User: A loop phenylalanine stands out in this site on the large ribosomal subunit protein mL53, and I have an 83-residue minibinder to try against it.

The target sequence is: MAAGRRVALRAVRDVTVRFCPFDGNVRSVREFLAAIGTEKARLTNSNCQIVADVRHDTSEPVVNVTFNDGEKLTMKGTNLTFKELISFFSERCAMKGDPQAQETMVSK

The starting binder is: DLVYMDAVMRAIEILGEHDALVEGLSPEDRKEFQRRFTELMVKYFTLATREVHAGDFERAAEYYKEAVKELEEVTEEVKRLLN

Reply: Besides that loop, the site spans helix and strand surfaces, with arginines among hydrophobic side chains. Each effect I describe is judged from a modelled complex, so structures and outcomes alike are computed, not measured. Every candidate is built on, and compared with, the current lead, initially the starting design.

User: With M9I/I12Y, does the binder become less sticky toward the target?

Reply: Yes, it is predicted to be less sticky. These substitutions put a branched side chain and a large aromatic one into binder helix 1. Neither design docks reliably, so contacts cannot explain the loss. The start remains the current lead.

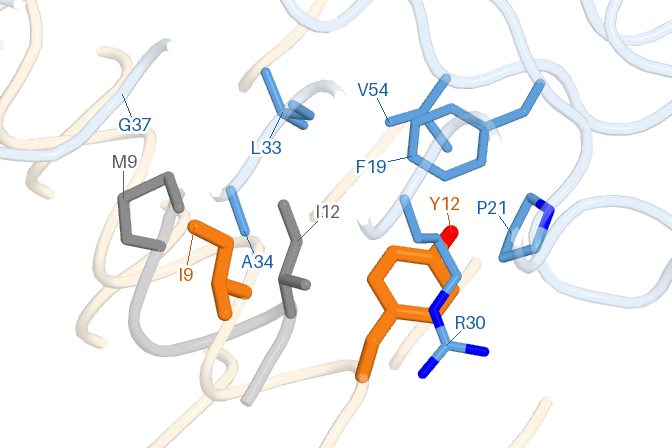
M9I/I12Y, with old side chains in gray, new ones in orange, and target residues including F19, R30, L33 and A34 in blue. Dashes in these pictures mark polar contacts in a single prediction; a bond that most other predictions lack is treated as absent in the text.

User: Rate L2M/F45W as a modification to binding.

Reply: Neutral, the prediction suggests. Binder position 2, in a loop, stays hydrophobic, and position 45, in helix 2, stays aromatic. The placement is still uncertain, and neither substitution is kept.

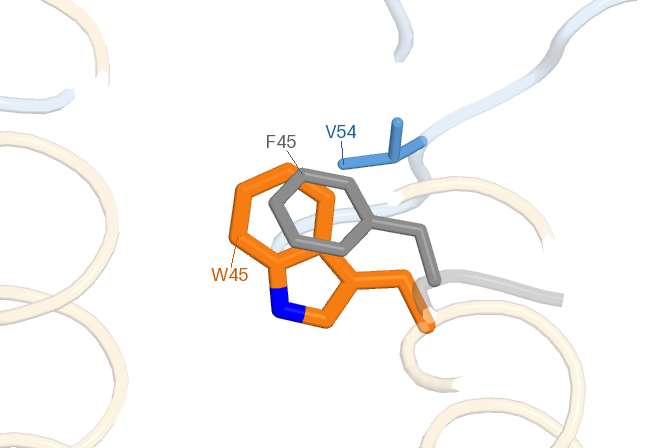
F45W beside target V54.

User: Does D6Y/T49I confer improved recognition of the target?

Reply: No, predicted recognition worsens. Polar side chains in binder helices 1 and 2 become larger and more hydrophobic, but with no dependable pose I cannot say which matters. Both substitutions are dropped.

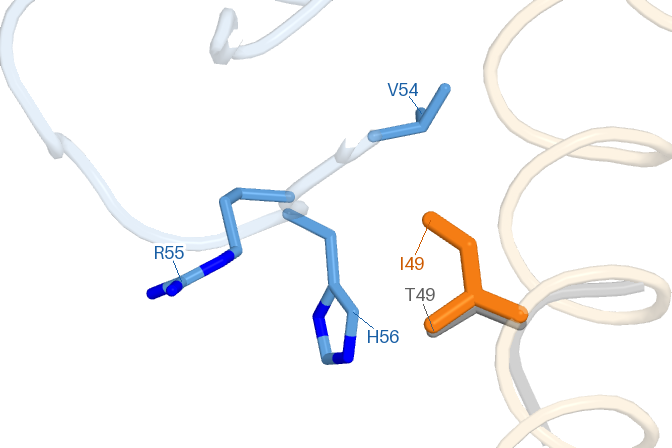
T49I near target V54, R55 and H56, with the old binder laid onto the new pose.

User: Does G16R improve binding to the target?

Reply: No, it is predicted to be roughly neutral. A long, positive side chain on binder helix 1 leaves the docking unresolved, and the glycine stays.

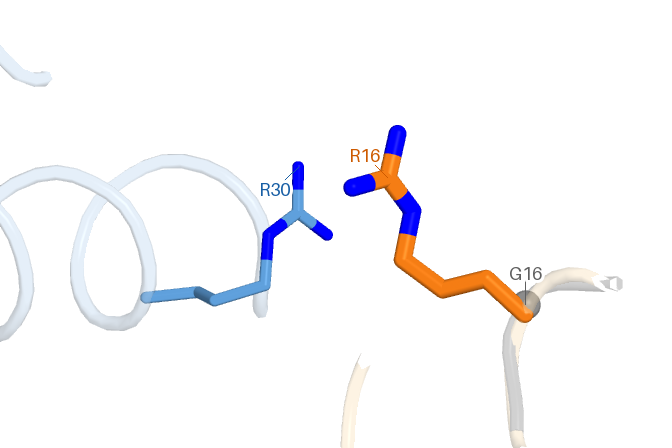
G16R near target R30, with the old binder superimposed on the new pose.

User: How would you describe the impact of L15D/Y64W on binding?

Reply: Negative, as modelled. Binder helix 1 trades a leucine for a charged residue, and helix 3 gains a larger ring. Neither complex is defined well enough to show a cause, and the current lead stands.

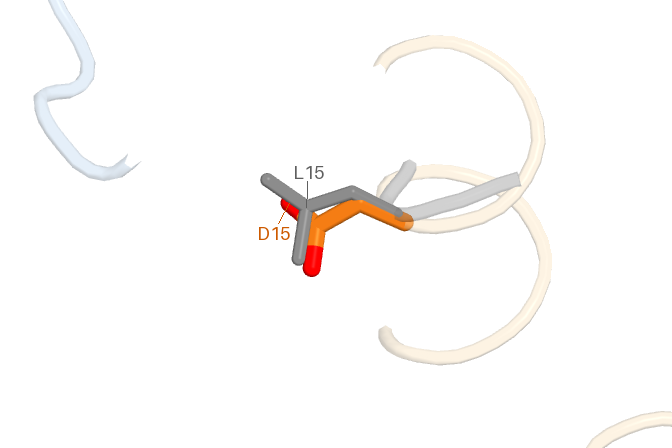
L15D, with the old binder laid onto the new pose and no target residue close enough to draw.

User: Briefly: L2N and binding?

Reply: It improves predicted binding. The binder now takes a definite position, with its new loop asparagine just grazing target R42. A polar residue may suit this spot near the chain's end better than leucine or methionine, though so faint a contact explains little. L2N is carried forward.

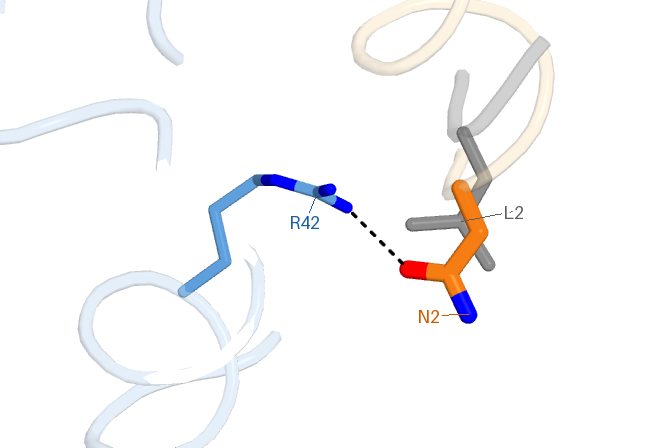
L2N beside target R42.

User: With F37L, does the binder become less sticky?

Reply: No, it is expected to be about equally sticky. In binder helix 2, leucine rests against target F22, the loop phenylalanine, as the old ring does. Binder Y4 moves its hydrogen bond from the backbone of target I50 to that of A52, and binder M9 and T46 reach target T38 and H56, respectively. Meanwhile, binder I12 and L15 lose target F19 and R30. These changes may cancel out, and the substitution is not kept.

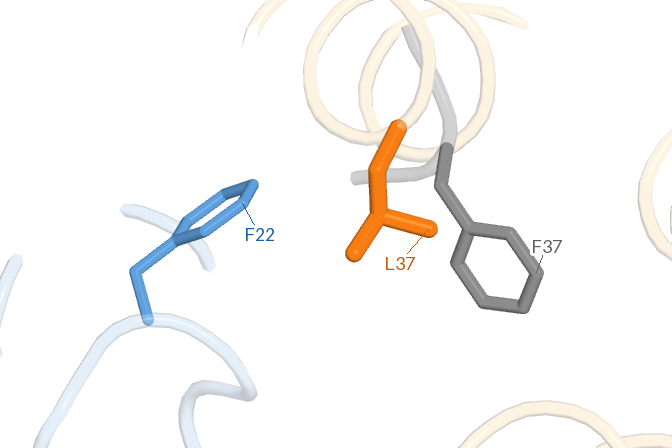
F37L beside target F22.

User: Rate F37V as a modification to binding.

Reply: Highly beneficial, by prediction. Valine gives up steady contact with the target, and binder T38 settles against target F22 instead, while binder L15 leaves that ring. The Y4 switch and new M9 contact recur, but they also accompany the neutral leucine. My inference is that valine, shorter than leucine or phenylalanine, lets helix 2 sit better against the target loop. This candidate becomes the current lead.

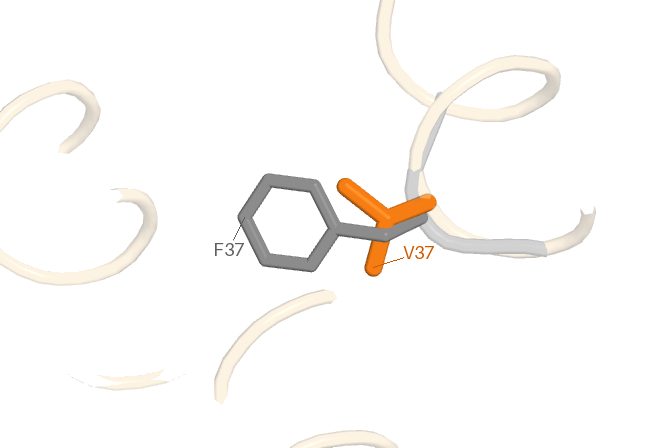
F37V, with the old binder overlaid on the new pose and no target residue within drawing range.

User: Does D6P confer improved recognition of the target?

Reply: No, predicted recognition is essentially unaffected. Binder D6 forms a salt bridge with target R42, whereas proline simply lies against it. The charge pair therefore seems dispensable, and proline may be tolerated because it comes early in helix 1. This candidate is set aside.

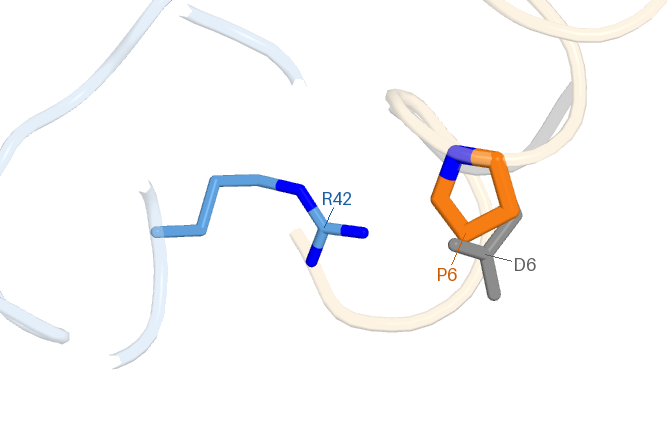
D6P beside target R42.

User: Does I12F/M41F improve binding?

Reply: No, it makes predicted binding much worse. In binder helix 1, F12 keeps the isoleucine's contact with target L33 and adds F19, but in helix 2, F41 loses the methionine's contact with target P21. Binder T38 also leaves P21, and binder L15 and D19 let go of target R30. The rings may be too bulky for a close fit, though neither can be blamed alone. Both are discarded.

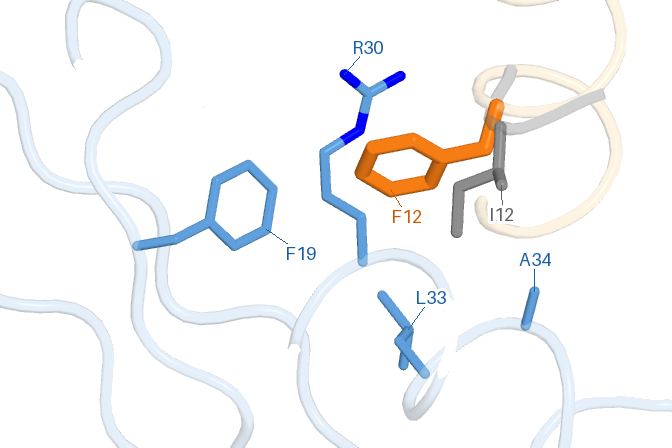
I12F among target F19, R30, L33 and A34.

User: How would you describe the impact of H18F?

Reply: Negative, according to the prediction. Neither side chain at this helix 1 position holds a contact with the target, so the effect is probably indirect. Binder L15 loses target R30, and binder T46 loses target V54 and R55. The histidine stays.

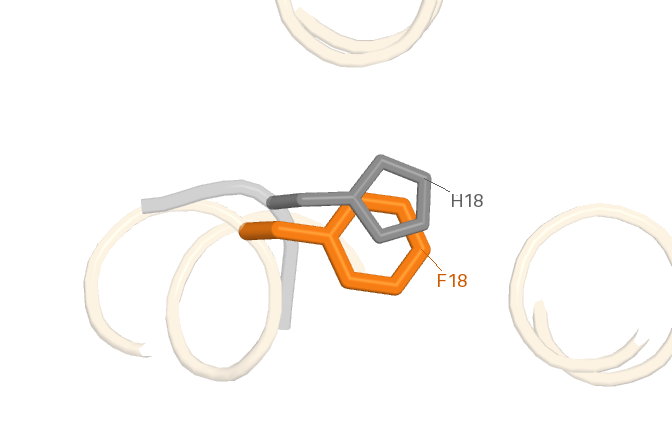
H18F, with no target residue near enough to show.

User: With M5Q/D19L, does the binder become less sticky?

Reply: Yes, far less sticky in the prediction. In the current lead's helix 1, M5 nestles against target R42 and I50, and D19 forms a salt bridge with target R30. Glutamine makes the first position polar, leucine removes the charge from the second, and the binder no longer docks reliably. Either loss could be responsible, and neither substitution is kept.

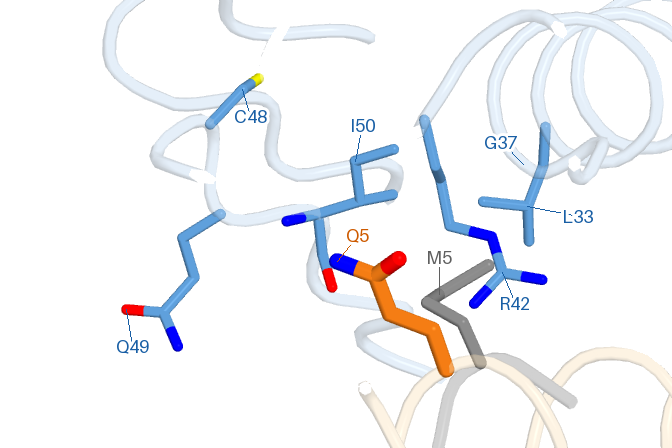
M5Q near target L33, G37, R42 and I50.

User: Rate F57E as a modification to binding.

Reply: Very harmful, as computed. The phenylalanine in binder helix 3 lies against target V51, while glutamate hydrogen-bonds to target Q49 instead. Binder M9 and L15 also lose target T38 and R30. The new polar bond apparently cannot replace an aromatic ring beside this strand, so the current lead stands.

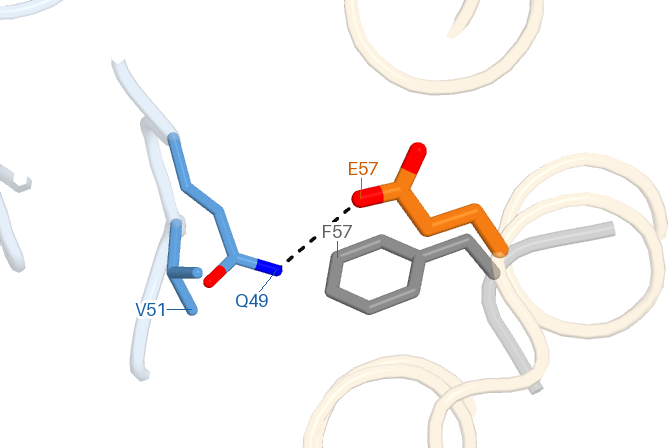
F57E beside target Q49 and V51.

User: Does V8P confer improved recognition?

Reply: No, modelled recognition worsens. Binder V8 only brushes target L33, and proline makes no lasting contact. The pose shifts: binder N2 engages target R42 and binder Y4 returns to target I50, but binder M9 loses target T38, and the binder's own T38 loses target F22. Proline lacks a backbone hydrogen-bond donor and may distort helix 1 this far in. It is dropped.

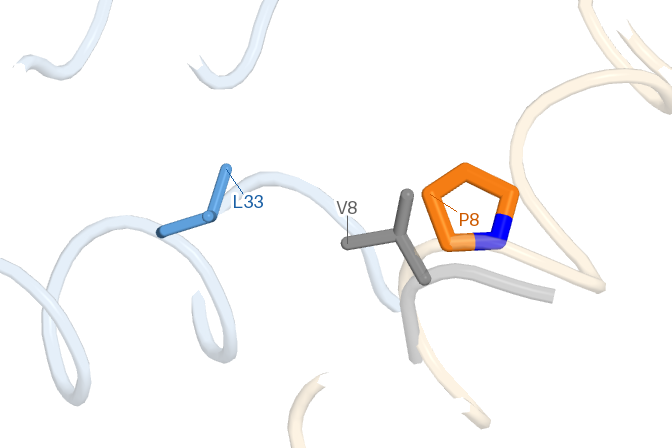
V8P beside target L33.

User: Does V8F/D19E improve binding?

Reply: Yes, predicted binding improves. Where valine hardly reaches target L33, binder F8 fits against L33, I50, V51 and A52. Farther along helix 1, glutamate preserves the salt bridge to target R30. The pose shifts, with binder D1 and Y4 bonding to the backbone of target S46 and I50, while binder M41 leaves target P21. Filling the hydrophobic space between the target's helix and strand is a plausible cause, but neither substitution is tested alone. Both enter the current lead.

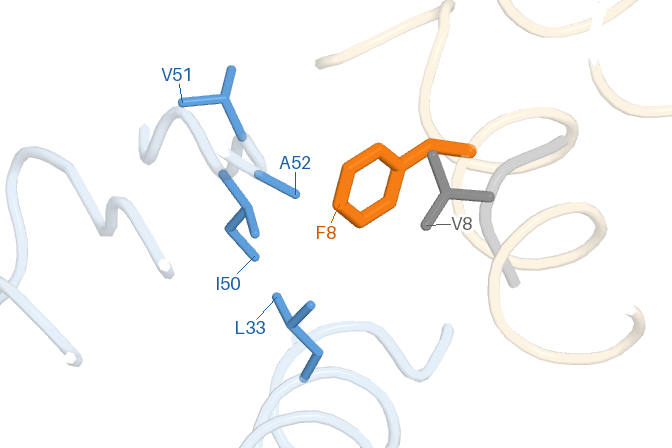
V8F among target L33, I50, V51 and A52.

User: How would you describe the impact of Q34E?

Reply: Strongly negative, in the prediction. Q34 in binder helix 2 leans on target F22, and with glutamate the binder has no dependable placement. The side chains are similar in size, which points to the added charge, but no contacts are available to show how it acts. Glutamine stays.

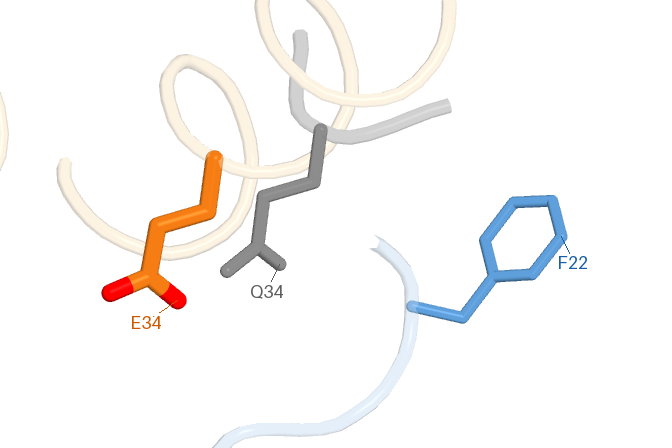
Q34E beside target F22.

User: Briefly: D6P/F57Y and binding?

Reply: The pair improves predicted binding. Binder P6 replaces the salt bridge to target R42 with a glancing contact, and binder Y57 skims target Q49 just as phenylalanine does. Binder D1 and V42 lose target S46 and H56, so the contacts do not explain the gain. D6P alone is neutral on an earlier lead, which hints at the tyrosine, but the background has changed. Both are carried forward.

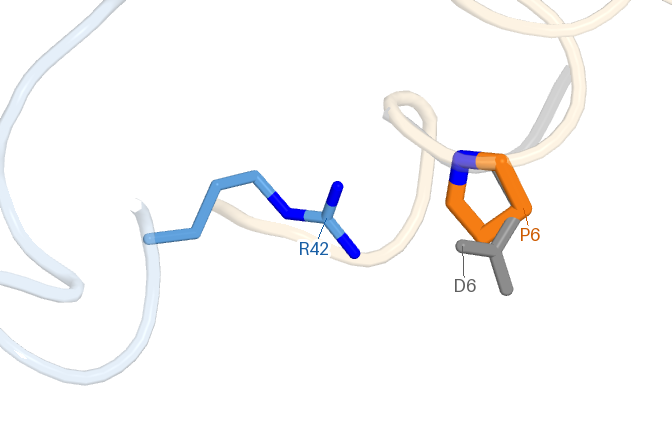
D6P next to target R42.

User: With Q34E on this lead, does the binder become less sticky?

Reply: No, it is predicted to be about equally sticky. Glutamate keeps the glutamine's contact with target F22. Binder L15 and H18 gain contact with that residue, while binder R35 loses it and binder T38 loses its hydrogen bond to the F22 backbone. The cost of this charge seems to depend on the rest of the binder. The substitution is not kept.

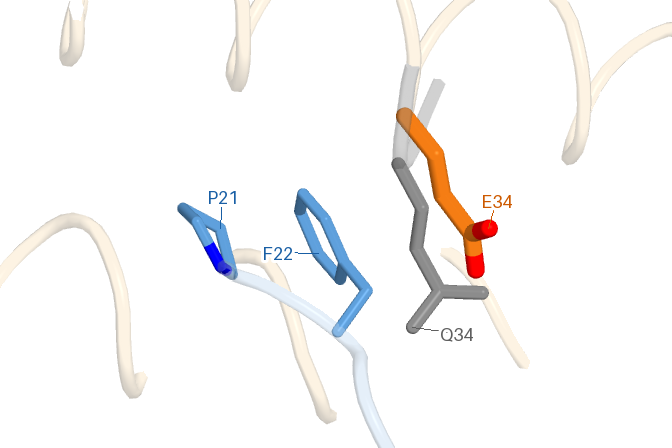
Q34E beside target P21 and F22.

User: Which design comes out best overall?

Reply: The one carrying L2N/D6P/V8F/D19E/F37V/F57Y. It is predicted to bind far better than the start, and its interface is modelled with confidence.

Its sequence is: DNVYMPAFMRAIEILGEHEALVEGLSPEDRKEFQRRVTELMVKYFTLATREVHAGDYERAAEYYKEAVKELEEVTEEVKRLLN

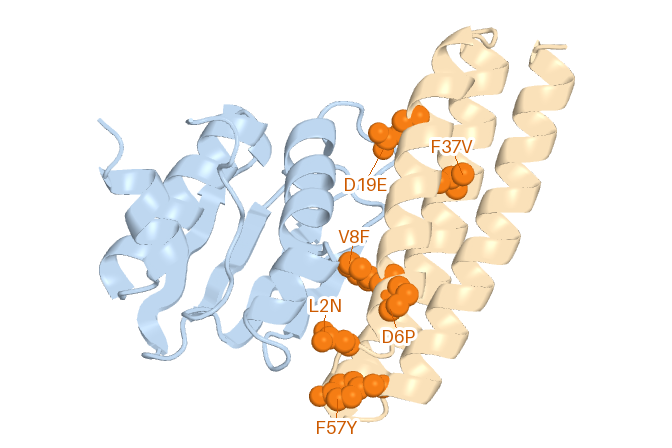
The whole final complex, with the target in pale blue, the binder in pale orange, and side chains that differ from the start as orange spheres.

User: What does this target want from a binder?

Reply: The predictions favor a hydrophobic face on helix 1 with polar anchors at its ends. Binder M5, F8, M9, I12 and L15 cover a target surface running from R42 and I50 across L33 to F19. Binder Y4 hydrogen-bonds to the backbone of target I50, and an acidic residue at binder position 19 pairs with target R30.

On helix 2, binder K31, Q34, R35 and T38 gather around target F22, with the threonine bonding to its backbone. Hydrophobic binder M41, V42, F45 and V52 follow the target stretch from Q49 to R55, and binder T49 bonds to the backbone of target A52. These roles come mostly from the final structure, since few are tested singly.

Elsewhere on the binder, the predictions favor asparagine at 2, a short valine at 37 and an aromatic ring at 57, and they tolerate proline at 6. They disfavor proline at 8, phenylalanine at 18 and glutamate at 57, while glutamate at 34 is neutral at best. They also argue against placing phenylalanines at both 12 and 41, or giving up the methionine at 5 together with the acid at 19.